# Swapping residues in a minibinder against a beta/gamma crystallin

The target is a beta/gamma crystallin from Burkholderiales.

Target sequence: MYIHRALLCAALLASSSYAADTYVSKDEFDRIIATPFKVTNIKSGLVVEIHLKADGYATASQGYNDVGPWRRQGDNGYCVRWNKRRLEDRCVSFVKQDGKYAVTEPNGEVAWWLESAQ

Starting binder: NISPEEKERDAIFMIITKEIKKYVDEKGKLPEEERIALLRLLVAMLKKAASPEAKEAIQDLIQVLHDQN

Folding the sequences together gives this model.
């Protein structure tokens, strides 16, 4: 069976910006990044597994594959220069929103749910 | 092991992925609503894909659409 028209699910996007309730503590941040963690894009459902490795490189996997050097930014965030994202640092912060861990975009928008770390 | 049913489904996914890639290549940067809708479809396909070949093709297109943002 041929599928010529995979293209248009007319998704009604209920766009809303989330504002964070608070930033995660340094202890929470350190615990979460100690092992690989998953983020889920709130709008698309894209899941990416991130690993901030001690050798100084971060990896992205599952939803797509990438690698780049990373560094801490403050007590609750990090920046990565993803290889495939054209050399700009992407910086994010870990926050709490409605009792859930989440991740901001550089503009401060809460864009990803974080799977809880235990 | 990939079952015959999974192989047939992956073949359909490869056709869909190629058609979406052709559309994206022709249109360039998509309107946000359309980009998110295609991402949701590809994410759903990725969850069900069985073979590494099908997964990689879907992942590559996901990254292209994600990076348009």
């Amino acid at each position: 069976m041929y599928i010529h028209r995979a293209l248009l699910c007319a998704a009604l996007l209920a766009s809303s910006s989330y504002a964070a309730d608070t930033y995660v503590s340094k202890d929470e941040f350190d615990r979460i990044i100690a092992t690989p963690f998953k983020v889920t894009n709130i709008k698309s459902g894209l899941v990416v597994e991130i690993h901030l490795k001690a050798d100084g490189y971060a990896t992205a996997s599952q939803g797509y594959n990438d690698v780049g050097p990373w560094r801490r930014q403050g007590d609750n965030g990090y920046c990565v220069r993803w290889n495939k994202r054209r050399l700009e640092d992407r910086c994010v912060s870990f926050v709490k929103q409605d009792g859930k861990y989440a991740v901001t975009e550089p503009n401060g928008e809460v864009a990803w749910w974080l799977e809880s770390a235990q | 092991n990939i079952s015959p049913e999974e192989k047939e489904r992956d073949a359909i996914f490869m056709i869909i992925t190629k058609e979406i890639k052709k559309y994206v290549d022709e249109k360039g940067k998509l309107p946000e609503e359309e980009r998110i809708a295609l991402l949701r479809l590809l994410v759903a396909m990725l969850k069900k894909a069985a073979s590494p070949e099908a997964k990689e093709a879907i992942q590559d297109l996901i990254q292209v659409l994600h990076d348009q943002n």

All structures and binding changes here are computed predictions, not laboratory measurements.

Trial 1. Let's talk about I20D+H66V. Binder Ile20, in helix 1, has no steady target contact, while His66, in helix 3, rests against target Leu46 and Trp112. The pair hurts predicted binding, so the starting design remains the current lead. The binder shifts, and its Val66, Gln59 and Ile62 all meet target Tyr64. Valine may be too short to reach histidine's partners, though the new charge in helix 1 could also matter.

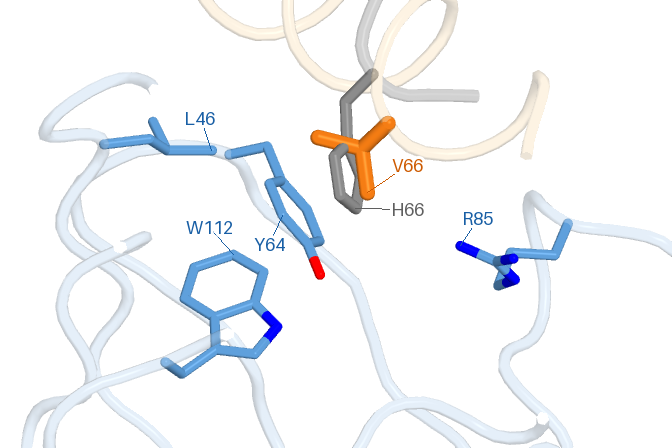
H66V with target Leu46, Tyr64 and Trp112, showing the old side chain in gray, the new one in orange and target residues in blue. In every panel, a dashed line is a polar contact in that particular model; the text follows the consensus of the predictions, so the two can differ.

Trial 2. Q63R replaces a helix 3 glutamine that lies against target Tyr64. Per the model, binding moves sharply downward relative to the current lead. The variant has no reliable placement, so its contacts are unknown. A long, positive side chain may be unwelcome near target Lys84.

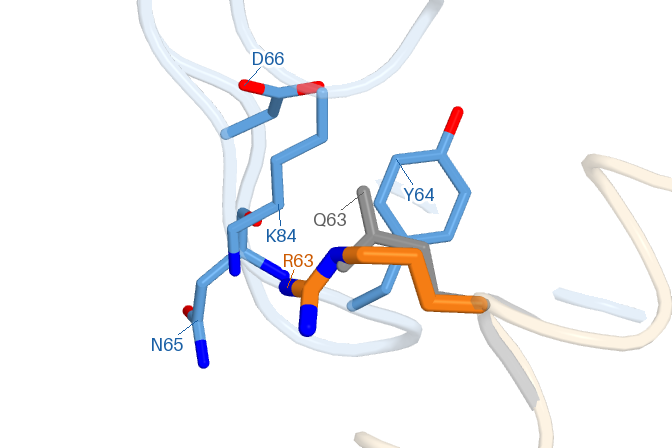
Q63R laid onto the earlier design's pose, with target Tyr64, Asp66 and Lys84.

Trial 3. L39I+V43I alters helix 2, where binder Leu39 touches target Ser44 and binder Val43 touches target Leu46. For this variant, binding is predicted to improve, and it becomes the current lead. Both isoleucines keep those partners, but the pose shifts: binder Gln59 gains contact with target Tyr64, and binder Asp60 forms a salt bridge with target Lys84. The reshaped hydrophobic surface may seat the binder better, though this trial cannot divide the credit between the swaps.

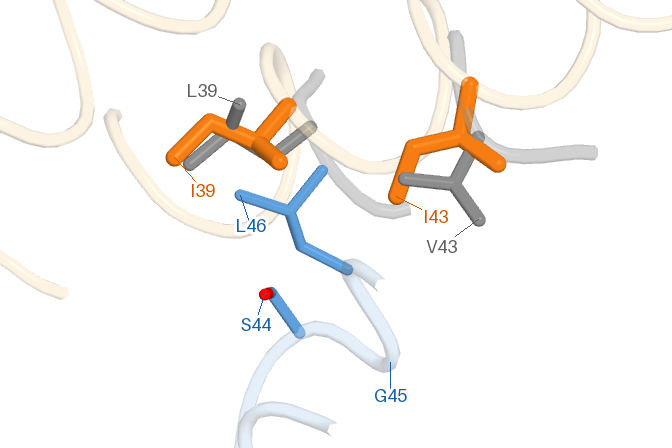
L39I+V43I with target Ser44, Gly45 and Leu46.

Trial 4. In I36L+L46F, binder Ile36 starts against target Lys43 and Ser44, while the binder's own Leu46 only grazes target Gln62 and Gly63. Basically, the pair pushes predicted binding far downward. Leu36 keeps the same partners and Phe46 leans on target Gln62, but binder Ile39 loses target Ser44. Either the bulky ring or the altered branching at position 36 could disturb how helix 2 sits.

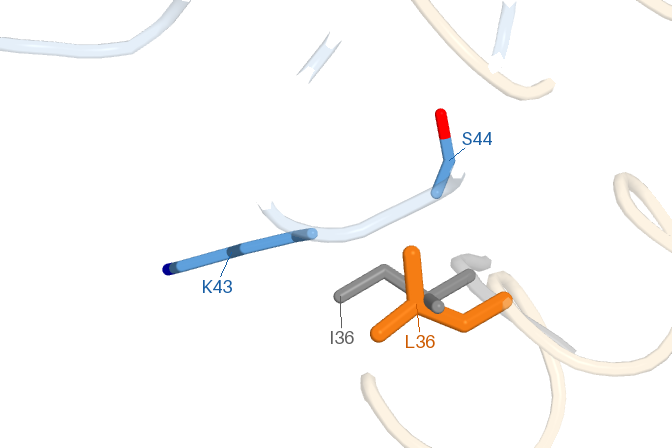
I36L with target Lys43 and Ser44.

Trial 5. The binder is changed by I39V+Q63K. Its Ile39 touches target Ser44, and its Gln63 now lies against target Tyr64 and Lys84 while hydrogen bonding to target Asp66. What follows is a large predicted impairment, with no trustworthy pose. As with arginine, positive charge near target Lys84 is a plausible cause, but shortening Ile39 may contribute.

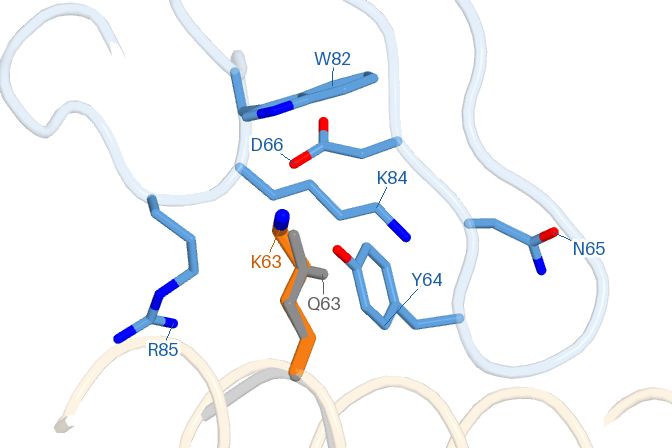
Q63K laid onto the earlier design's pose, with target Tyr64, Asp66, Lys84 and Arg85.

Trial 6. I62F replaces a helix 3 isoleucine that nestles against target Leu46. With this swap on the binder, predicted binding is far down versus the current lead. No dependable pose emerges. An aromatic ring may be too large for a space that suits the more compact isoleucine.

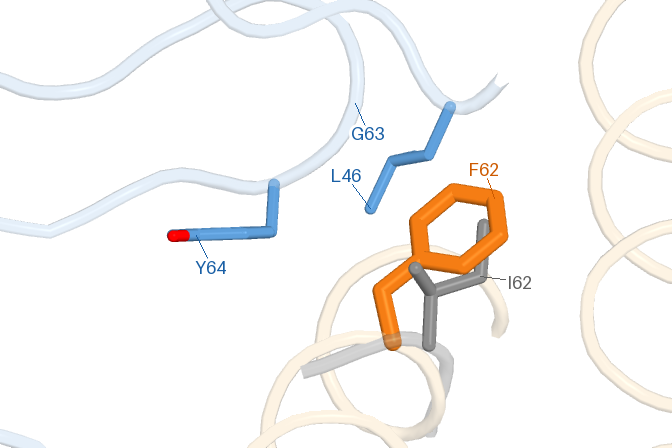
I62F laid onto the earlier design's pose, with target Leu46, Gly63 and Tyr64.

Trial 7. Let's talk about I62K, which changes the same binder contact with target Leu46. It badly hurts predicted binding, and the model cannot place the binder with confidence. Burying a charge against leucine would strip away water and offer no compensating partner. Together, the two swaps suggest that position 62 needs both hydrophobicity and a modest size.

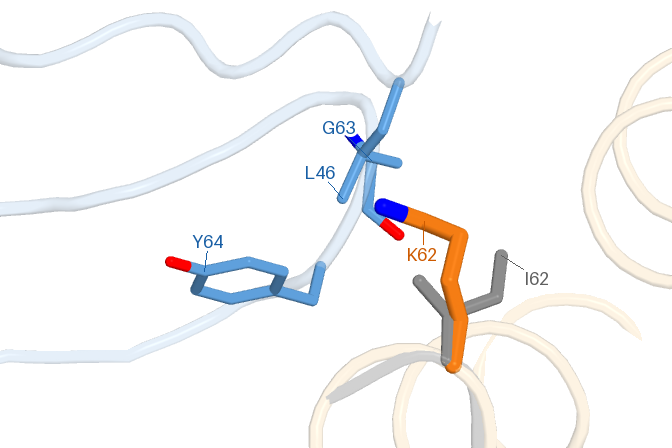
I62K laid onto the earlier design's pose, with target Leu46, Gly63 and Tyr64.

Trial 8. Q63A shortens the binder glutamine that touches target Tyr64 and Lys84 and hydrogen bonds to target Asp66. Per the model, binding moves downward from the current lead. Ala63 contacts target Tyr64 and Arg85, but its methyl group cannot make the hydrogen bond. Because this swap comes alone, it suggests that glutamine's reach and polar tip are useful here.

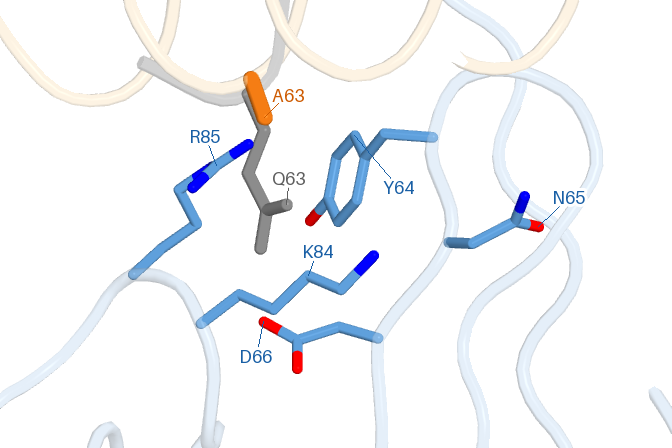
Q63A with target Tyr64, Asp66, Lys84 and Arg85.

Trial 9. H66M replaces binder His66, which in the current lead sits against target Tyr64 and Trp112. For this variant, binding is expected to improve, and the swap is carried forward. Met66 keeps target Trp112 and trades Tyr64 for target Leu46. A flexible, unbranched side chain may fit between Leu46 and Trp112 more easily than a rigid ring.

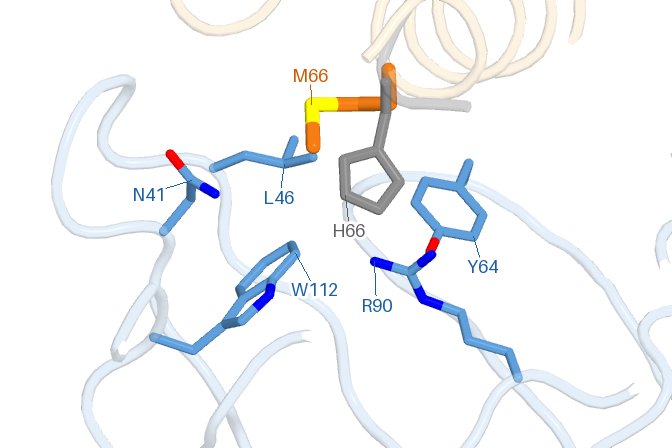
H66M with target Leu46, Tyr64 and Trp112.

Trial 10. M66N puts a shorter, polar residue in place of the methionine touching target Leu46 and Trp112. The swap pushes computed binding upward, giving a new current lead. Asn66 keeps both partners, and binder Leu46 now settles against target Gly63. No new hydrogen bond appears to explain the gain. The smaller side chain may allow a closer approach, which would make fit more important here than hydrophobicity.

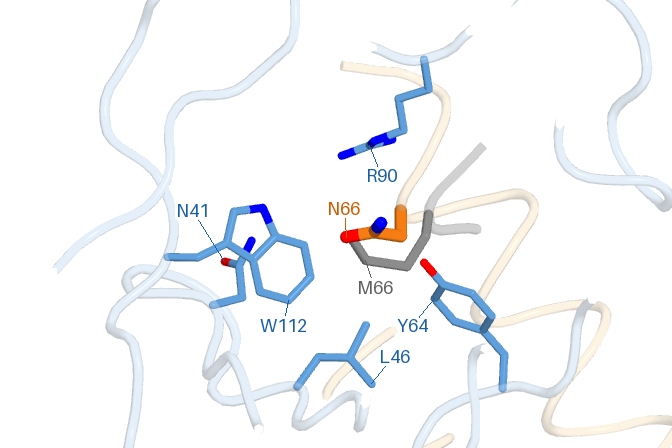
M66N with target Asn41, Leu46 and Trp112.

Trial 11. The binder is changed by I43V+D67E. Its Ile43 touches target Leu46, and its Asp67 forms salt bridges with target Arg85 and Arg90. What follows for predicted binding is impairment. Val43 still meets target Leu46, but binder Glu32 loses its packing against target Lys43. Glu67 touches target Arg85, yet the salt bridges are gone and its charge lies near the negative target Asp66. The extra length may misplace the carboxylate, although either swap could account for the decline.

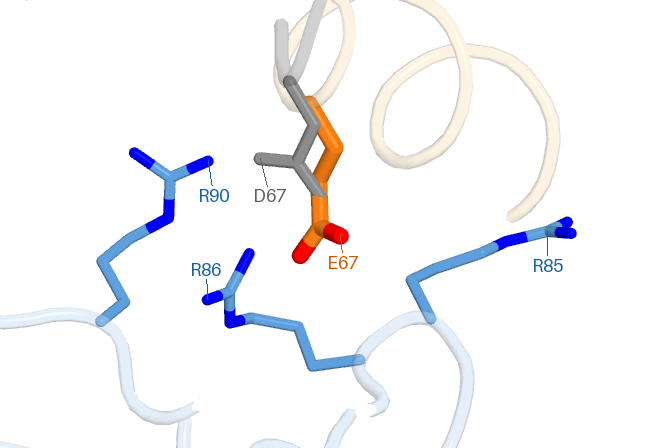
D67E with target Arg85, Arg86 and Arg90.

Trial 12. N66W places tryptophan where binder Asn66 meets target Leu46 and Trp112. With N66W on the binder, modelled binding is far down versus the current lead. Trp66 keeps those partners and adds target Asn41 and Tyr64, and new contacts form elsewhere too. However, binder Leu46 and Gln59 both lose target Gly63, and binder Glu32 no longer rests against target Lys43. The large ring probably wedges the binder out of its favored seating, a reminder that added contacts need not improve an interface.

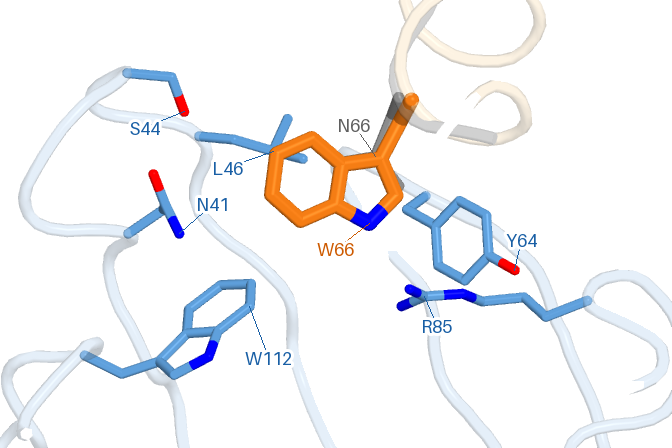
N66W, with the old binder laid onto the new pose, beside target Asn41, Leu46, Tyr64 and Trp112.

Trial 13. Let's talk about I62F in a binder that now carries Asn66, with its Ile62 still against target Leu46. The swap greatly hurts predicted binding, and once more no reliable pose results. The smaller neighbor one helical turn away apparently does not make room for the ring.

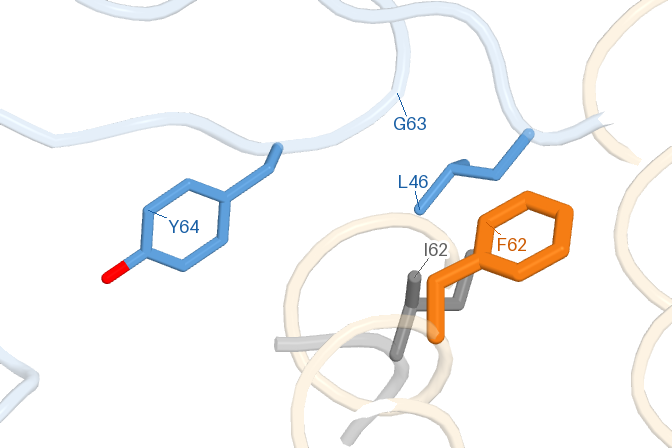
I62F with target Leu46, Gly63 and Tyr64.

Trial 14. Q59S changes binder Gln59, in helix 3, which lies along target Gly63 and Tyr64 and hydrogen bonds to target Asn65 and the backbone of target Gln62. Per the model, binding moves downward relative to the current lead. Ser59 retains only the Tyr64 contact. Serine is polar too, but it seems too short to span this target loop as glutamine does.

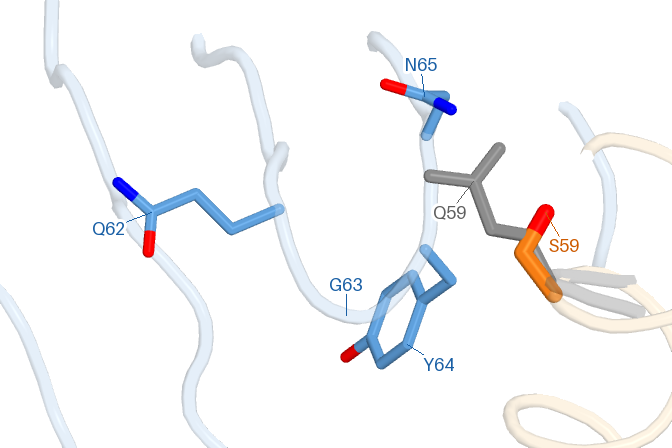
Q59S with target Gln62, Gly63, Tyr64 and Asn65.

Trial 15. E32I+Q63M replaces two polar binder residues. Glu32, in helix 2, forms a salt bridge with target Lys43, while Gln63 touches target Tyr64 and Arg85 and hydrogen bonds to target Asp66. For this variant, binding is predicted to deteriorate greatly. Ile32 only brushes target Lys43, and Met63 meets target Tyr64 and Lys84 without the hydrogen bond. Both swaps deprive a charged target residue of a polar partner, which likely explains the loss, though their shares are unknown.

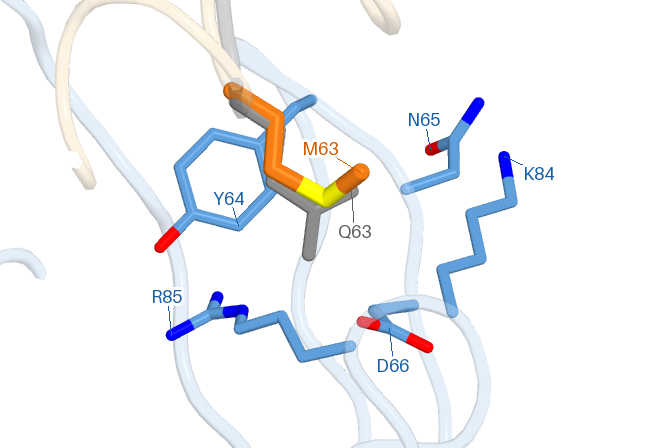
Q63M with target Tyr64, Asp66, Lys84 and Arg85.

Trial 16. I43V, on its own, restores the starting valine where binder Ile43 touches target Leu46. Basically, it pushes predicted binding downward. Val43 keeps that contact, but binder Glu32 again loses its packing against target Lys43. Isoleucine's extra carbon may therefore help position helix 2 as a whole. This also means that the decline in trial 11 cannot be pinned on D67E.

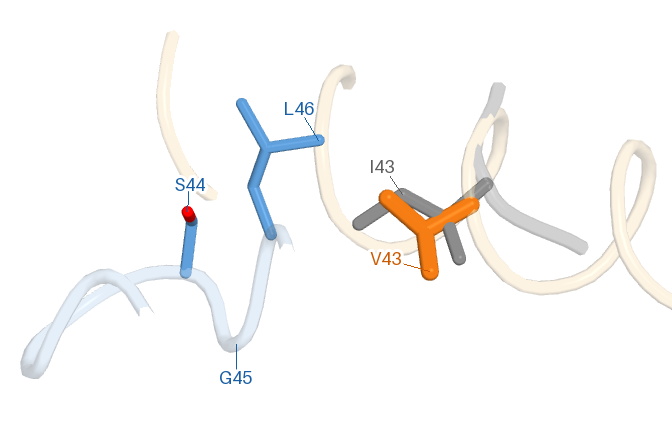
I43V with target Ser44, Gly45 and Leu46.

Trial 17. The binder is changed by P4L+K55I. Neither Pro4, in helix 1, nor Lys55, in helix 3, keeps a steady contact with the target. What follows is impaired binding in the prediction, so the current lead stands. The new residues make no lasting target contact either, leaving the result unexplained by contacts.

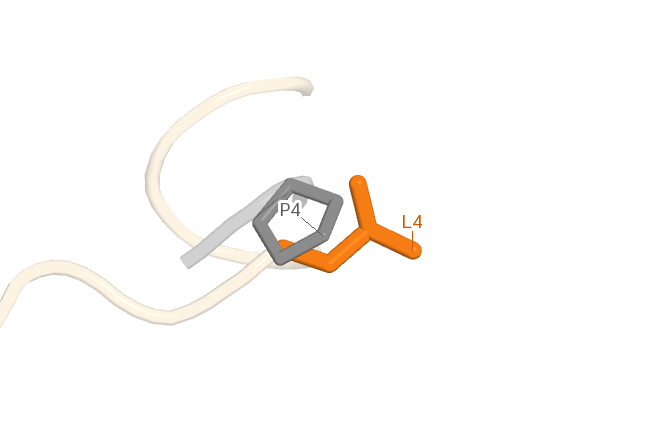
P4L, with no target residue close enough to be drawn.

The best design overall comes from trial 10 and carries L39I+V43I+H66N relative to the start. Its predicted binding is far better than the starting binder's, and its interface is modelled with confidence.

Final binder: NISPEEKERDAIFMIITKEIKKYVDEKGKLPEEERIALIRLLIAMLKKAASPEAKEAIQDLIQVLNDQN

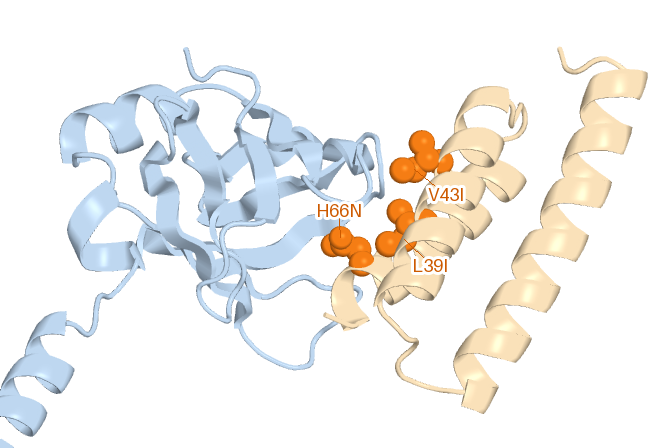
The whole final complex, with the target in pale blue, the binder in pale orange and the side chains that differ from the start as orange spheres.

The predictions favor a binder that meets this target with helices 2 and 3. At the center, they favor medium-sized hydrophobic side chains, binder Ile43 and Ile62, against target Leu46. Along helix 2, binder Ile36 and Ile39 cover target Ser44, binder Leu46 touches target Gly63, and binder Glu32 and Arg40 engage the charge and backbone of target Lys43, respectively. None of those five positions is tested alone, so their preferences are less certain.

On helix 3, the predictions favor polar side chains with enough reach: binder Gln59 for target Asn65 and the backbone of target Gln62, and binder Gln63 for target Asp66. Binder Asp60 supplies a negative partner for target Lys84, as binder Asp67 does for target Arg85 and Arg90. At binder position 66, beside target Leu46 and Trp112, compact asparagine fares best of the residues tried, followed by methionine.

The predictions argue against phenylalanine or lysine at binder position 62, tryptophan at 66, positive charge at 63, and shorter side chains at 43, 59 or 63.